The target is a DHHA1 domain-containing protein from Streptococcus, possibly just one domain of it: AMSGIDATFVVSKNTQGYVSISARSRSKINVQRIMENMGGGGHFNLSAAQIKDLTVAEVTRKLNQEIIDEVIKKEEVIVE

The starting binder is a nanobody: EVQLVESGGGLVQAGGSLRLSCVASGITSSSLFMAWYRQPPGNERDWVATIVGSILMYADSVKGRFTVSRDNAKNTLYLQMNSLEPEDTATYYCWDDENEIWGQGTLVTVSS

Co-folded model of the target and the binder:
């Protein structure tokens, strides 16, 4: 197992042609908020989204931005 | 200037393993966001995996077979590739999002 990993996301394209994201976290990363921002939902540690009308590349870019925003936003709260 | 150099590619039989390395130089700190892409012969460059700090992202096609990791002390990004299949044949590229640069690529050929 890899120590120091807080969350993992898997991006796939389903048979109906829209893109699915599954997300799992250990304790520090709110994957529910990230997936809600992608149009999905779930629980703090286990969430998902399904996105239509975007390609895997477009979804991956949006997901990367949402992850970066979540990490930066958490650091801003801590520094406050 | 920042440069990325991939290594570790080669010819491997299906079911085999390879570990790719991407060494970053010219910057004193590692980018938060780094990724692996691959370009199969005659095709477009496809996303494989991303690491953002402690967060990992994978394309479904490689989940459970590939692992992305890094060693910040060595400014090196890794891709451990297990259970390789012929469709994994491609030139693998390292991407540094903060500096917006690609490496030269390292060729992986998986024979059946």

Numbering runs sequentially along each chain, not by an antibody scheme. The structures and outcomes here are all computed, so nothing said about binding has been measured.

The site is a target strand, A7 to S12, with a loop leading into it and a neighbouring helix bearing T60, L63, N64, I67 and I68. The binder's CDR2 lies along the strand, with L56 and Y58 making backbone hydrogen bonds to it, while the binder's I55 and M57 reach between strand and helix. Each trial edits the parent sequence, meaning the best design so far, and is compared with it.

What does I55→D do to affinity for the target? It lowers predicted affinity sharply. In the parent sequence, this CDR2 isoleucine nestles among target A7, F9, I29 and I67, whereas the variant cannot be placed reliably. Burying a charge among those hydrophobic side chains is probably too costly, and I55 stays.

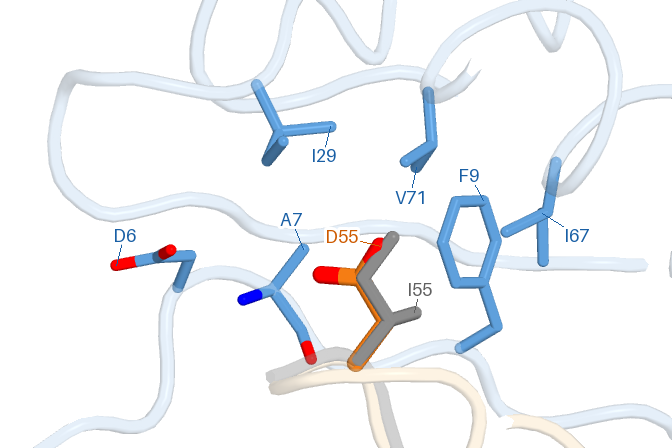
I55→D is overlaid on the parent sequence's pose, with the old side chain gray, the new one orange and target residues, including F9, I29 and I67, blue. Throughout, dashed lines are the polar contacts of just the one model drawn; some don't hold up in repeat predictions, and the text doesn't count them.

Does F33→V make a better or a worse binder? A far better one, by prediction. The CDR1 phenylalanine touches N64 and I68 on the target helix, while valine touches only I68. A gain despite less contact suggests that the ring is too bulky to sit comfortably there. The edit joins the parent sequence.

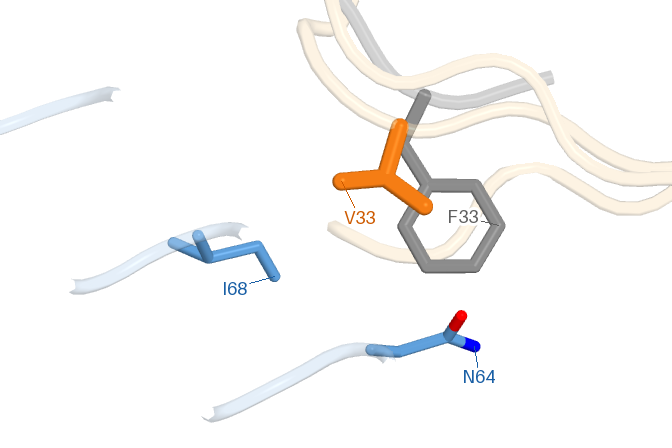
F33→V is shown beside target N64 and I68.

How do T50→D and L56→P affect the favourability of binding? Computed favourability goes down steeply. Binder T50 only grazes target N64, but L56 rests on target I5 and bonds to the backbone of A7 and F9. The variant has no dependable pose. Proline lacks the amide hydrogen needed for strand pairing, a plausible cause, though the aspartate may contribute. Neither edit is kept.

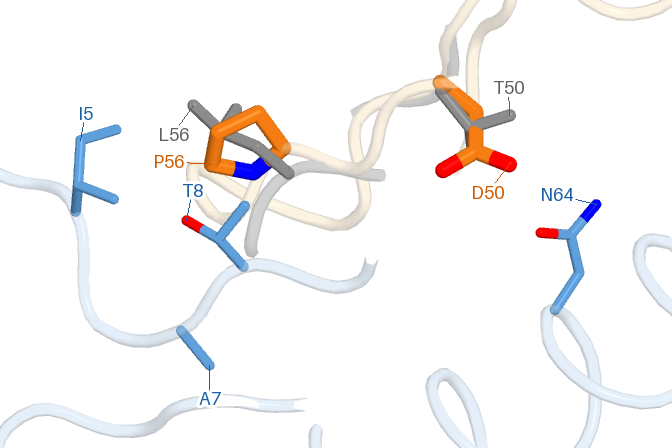
T50→D and L56→P are overlaid on the parent sequence's pose, near target I5, A7 and N64.

What happens to affinity with M57→Y? It is predicted to fall a long way. The flexible CDR2 methionine fits against target F9, L63, N64 and I67, and with tyrosine no convincing complex emerges. The space between strand and helix seems too tight for a rigid ring, and M57 remains.

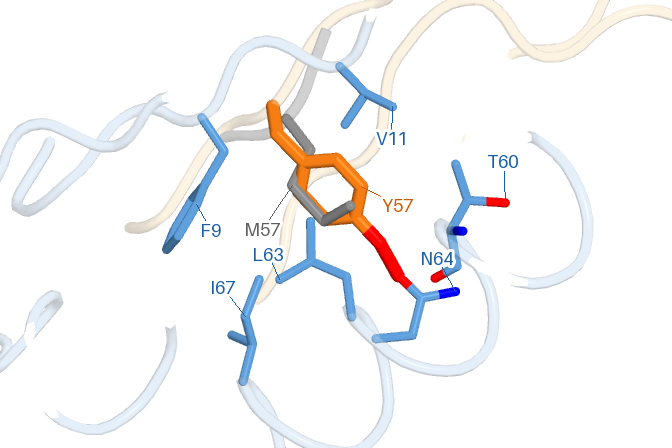
M57→Y is shown among target F9, L63, N64 and I67.

Is the binder better or worse with S54→D and L56→F? Much worse in the prediction, so both are dropped. Aspartate keeps serine's backbone bond to target D6 but loses the other hydrogen bond and brings two negative charges together. Phenylalanine preserves leucine's contacts, and binder M57 adds one with target T60. Repulsion is the likelier explanation, although the trial does not separate the edits.

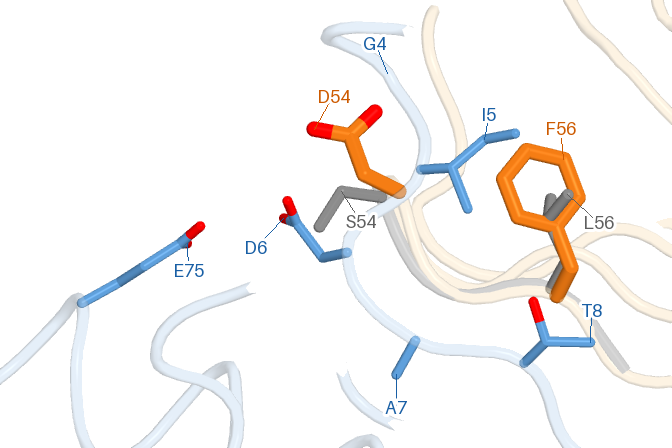
S54→D and L56→F appear with target G4, I5, D6 and A7.

How does the favourability of binding respond to L32→R? It is essentially unaffected in the model. Leucine and arginine both lean on target I72 from CDR1, so arginine's hydrocarbon stem can apparently do the same job. The parent sequence keeps L32.

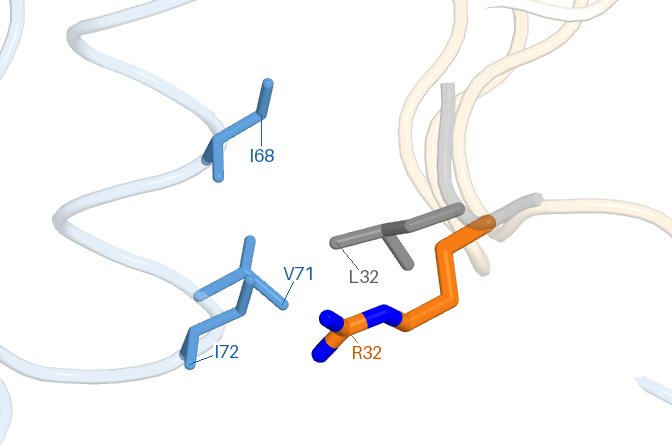
L32→R is shown near target I68, V71 and I72.

What do M57→A and N99→R do to affinity? They leave predicted affinity about where it is, and neither is adopted. Alanine gives up methionine's packing and merely brushes target F9 and N64, while binder T50 settles against N64. Position 99, in CDR3, makes no lasting contact in either form. The contacts do not clearly explain why the lost packing costs so little.

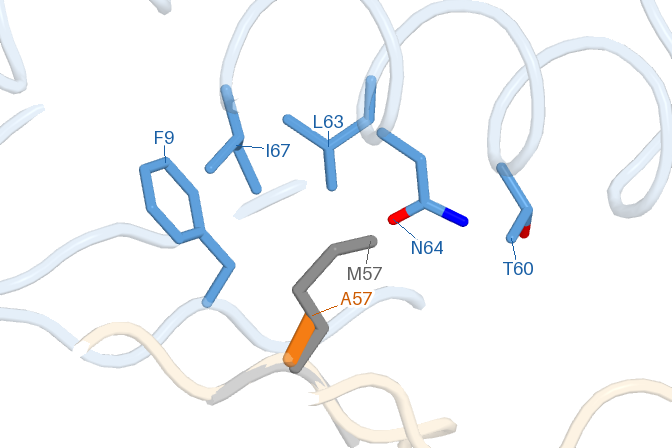
M57→A is shown with target F9, L63, N64 and I67.

Do M57→A and E98→D give a better or a worse binder? Neither; it is expected to stay comparable, and the parent sequence stands. Alanine now just skims target F9, and CDR3 position 98 has no stable contact before or after. Binder T50 and V52 pick up packing on target N64 and I68 respectively, so neighbours may compensate for the smaller side chain.

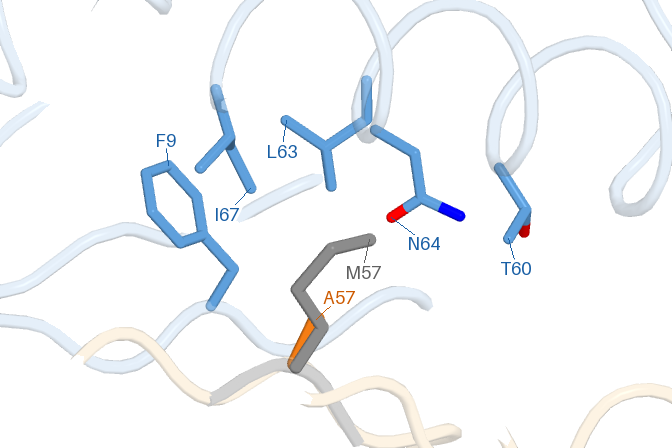
M57→A appears among target F9, T60, N64 and I67.

How is the favourability of binding affected by L32→R and L56→G? It goes down in the prediction, and both are discarded. Arginine retains target I72 and adds a salt bridge to E76. Glycine keeps the backbone bonds but loses target I5. Binder S54 also loses packing on target D6, and binder M57 shifts from target N64 and I67 to V11 and T60. Since L32→R alone is neutral, glycine is the probable cause, perhaps by loosening the paired strand.

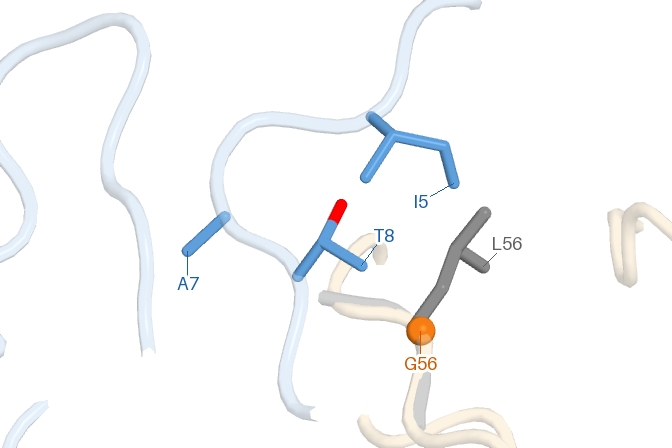
L56→G is shown beside target I5, A7 and T8.

What does L56→Q do to affinity? Modelled affinity is about unchanged. Like leucine, glutamine lies against target I5 and maintains the backbone bonds to A7 and F9, so this position appears to accept a neutral polar side chain. L56 is retained.

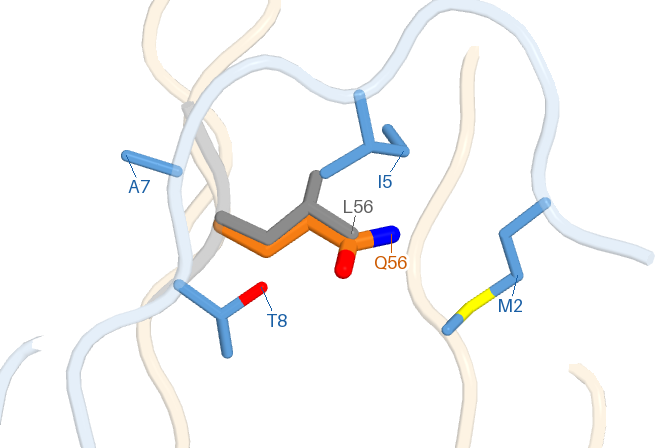
L56→Q is shown with target M2, I5, A7 and T8.

Does D97→Y turn this into a better or a worse binder? A worse one, as computed. The CDR3 aspartate hardly reaches target I68, whereas tyrosine packs against it and hydrogen bonds to target Q65. These added contacts do not explain the decline, and D97 stays.

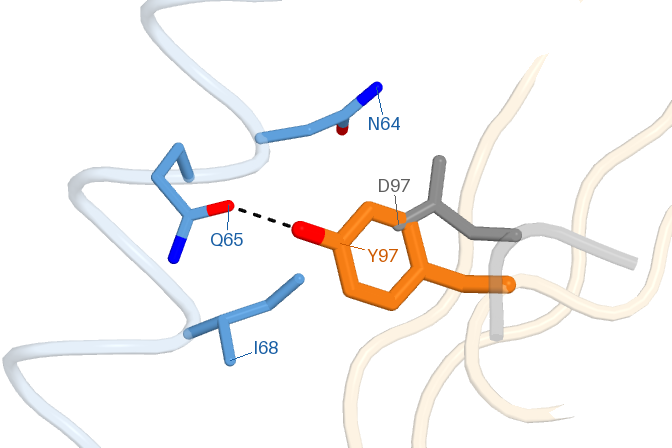
D97→Y appears beside target N64, Q65 and I68.

How do S54→R and M57→I change the favourability of binding? It is predicted to go up. Arginine keeps the backbone bond to target D6, replaces serine's other hydrogen bond with a salt bridge, and bonds to the backbone of target G4. Isoleucine holds target F9, L63 and I67 but releases N64, and binder L32 gains target I68. Charge pairing and hydrophobic fit may both help, and the edits enter the parent sequence together.

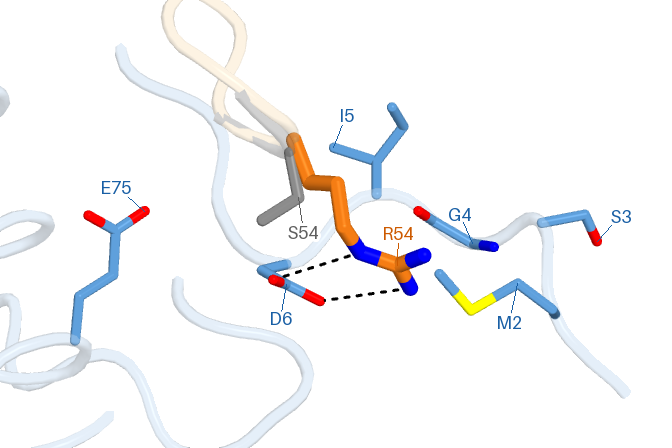
S54→R is shown near target S3, G4 and D6.

What is the effect of V33→L on affinity? Predicted affinity stays much the same. Leucine trades valine's contact with target I68 for one with N64, consistent with either aliphatic side chain fitting better than the original ring. V33 remains.

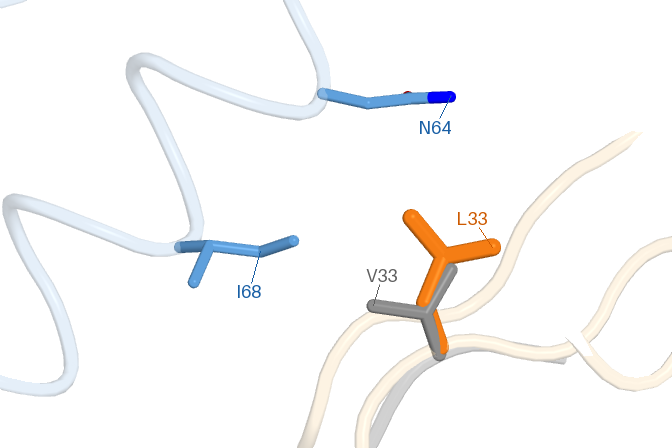
V33→L is shown with target N64 and I68.

Is the binder better or worse after G53→R? Better, according to the prediction. The CDR2 glycine has no persistent target contact, while arginine lies against target V71 and forms a salt bridge with E75. Its long stem and positive tip seem well matched to this part of the helix. The edit is carried forward.

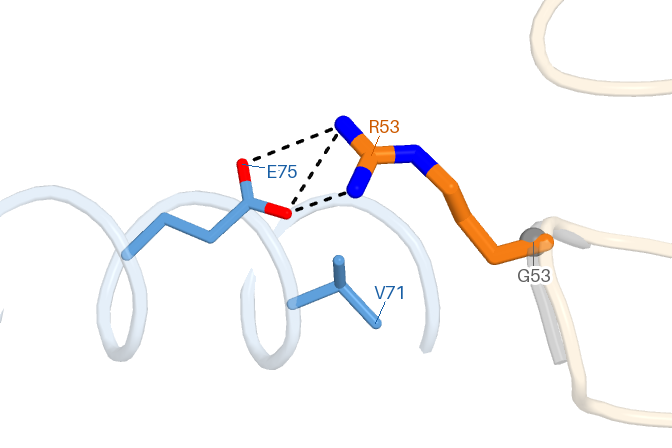
G53→R appears with target V71 and E75.

How is the favourability of binding affected by I55→V? Computed favourability holds about level. The shorter valine loses target I29 but still meets A7, F9 and I67. Unlike aspartate, it preserves the hydrophobic character that this pocket appears to need. The parent sequence keeps I55.

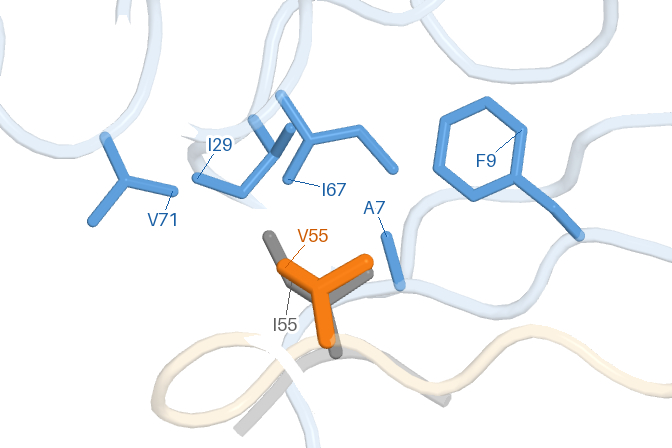
I55→V is shown among target A7, F9, I29 and I67.

What do R54→S and L56→E do to affinity? They lower predicted affinity and are not kept. Serine loses arginine's bonds to target G4 and D6 and only grazes I5. Glutamate keeps the strand pairing but not leucine's packing on target I5, and binder V33 parts from target I68. Removing a positive charge and adding a negative one near the acidic loop could each hurt.

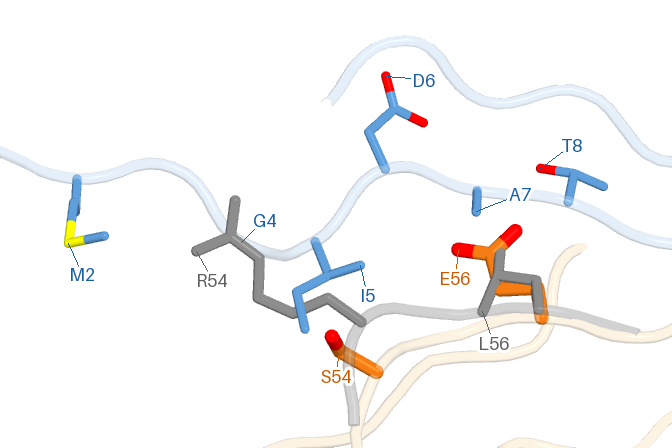
R54→S and L56→E are shown beside target G4, I5, D6 and A7.

Do V52→I and Y58→I make the binder better or worse? Better in the model, and both join the parent sequence. Valine touches only target I67, while I52 spans N64, I67 and I68. Position 58 keeps its backbone bonds and moves its packing from target T8 to V10. Binder R53, I55 and L56 gain target I72, V71 and T8 respectively, though binder V33 loses I68. Broader hydrophobic packing may account for the gain, but neither edit is tested alone.

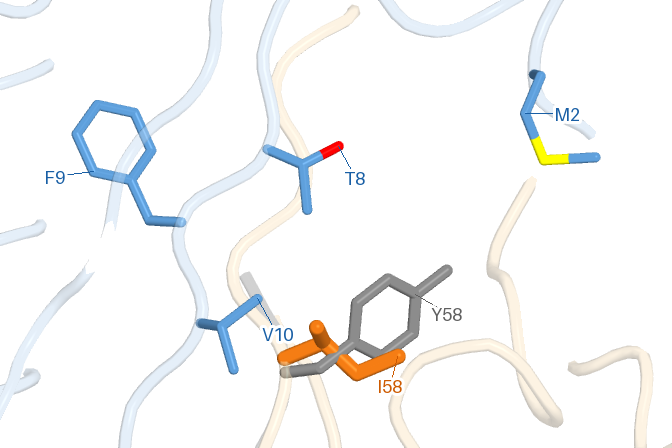
Y58→I is shown with target T8, F9 and V10.

What becomes of the favourability of binding with T50→S? It is predicted to be largely unaffected. Threonine makes only glancing contact with target N64 and serine makes no regular contact, so there is seemingly little to lose. T50 stays.

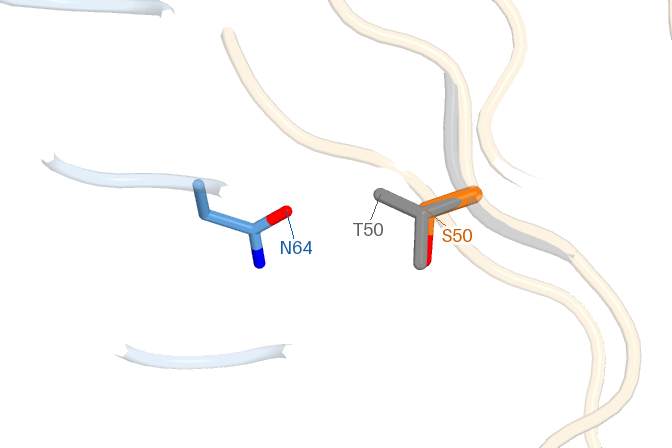
T50→S is shown near target N64.

What do T50→V and L56→M do to affinity? They lower it in the prediction, and neither is adopted. Valine grazes target N64, as threonine does, and also T60. Methionine keeps target I5 and the backbone bonds but exchanges T8 for M2, while binder I55 loses target V71. That lost packing may matter, though the cause cannot be assigned to one edit.

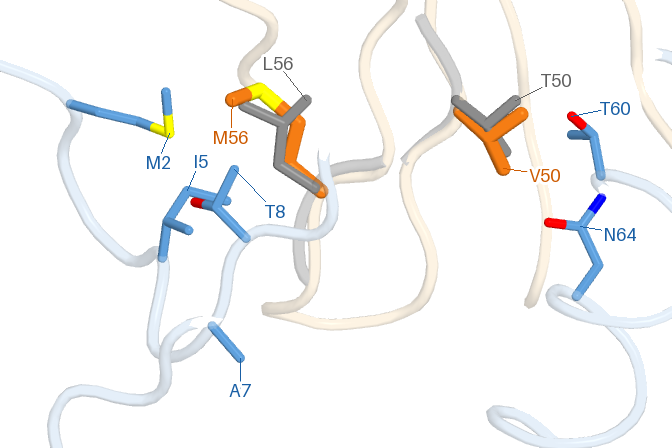
T50→V and L56→M appear with target M2, I5, T8, T60 and N64.

The best design overall carries F33→V, V52→I, G53→R, S54→R, M57→I and Y58→I, and is predicted to bind far better than the start, with a confidently modelled interface: EVQLVESGGGLVQAGGSLRLSCVASGITSSSLVMAWYRQPPGNERDWVATIIRRILIIADSVKGRFTVSRDNAKNTLYLQMNSLEPEDTATYYCWDDENEIWGQGTLVTVSS

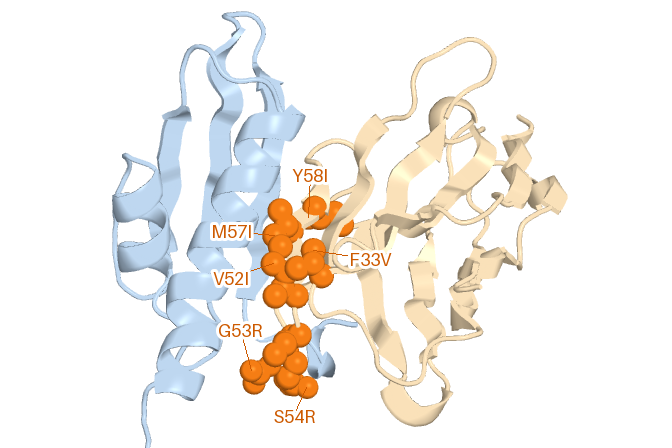
The whole final complex shows the target in pale blue and the binder in pale orange, with side chains that differ from the start as orange spheres.

For this target, the predictions favour a binder that pairs its backbone with the target's loop and strand through positions 54, 56, 58 and 60. They favour aliphatic side chains facing the helix and the groove beside it: isoleucine at 52, isoleucine or valine at 55, and isoleucine or methionine at 57, where alanine also seems tolerated. Leucine or glutamine serves at 56, and valine or leucine at 33. Arginines at 53 and 54 complement target E75 and D6, though only the first is tested alone. Binder L32, W47, I58 and K63 supply the surrounding packing.

The predictions disfavour aspartate at 55 and the aromatic rings tried at 33, 57 and 97. With less certainty, because the edits come in pairs, they also disfavour acidic residues near target D6 and proline or glycine at 56. What they reward appears to be a matching shape and charge around an intact strand pairing, since extra contacts alone do not ensure a better design.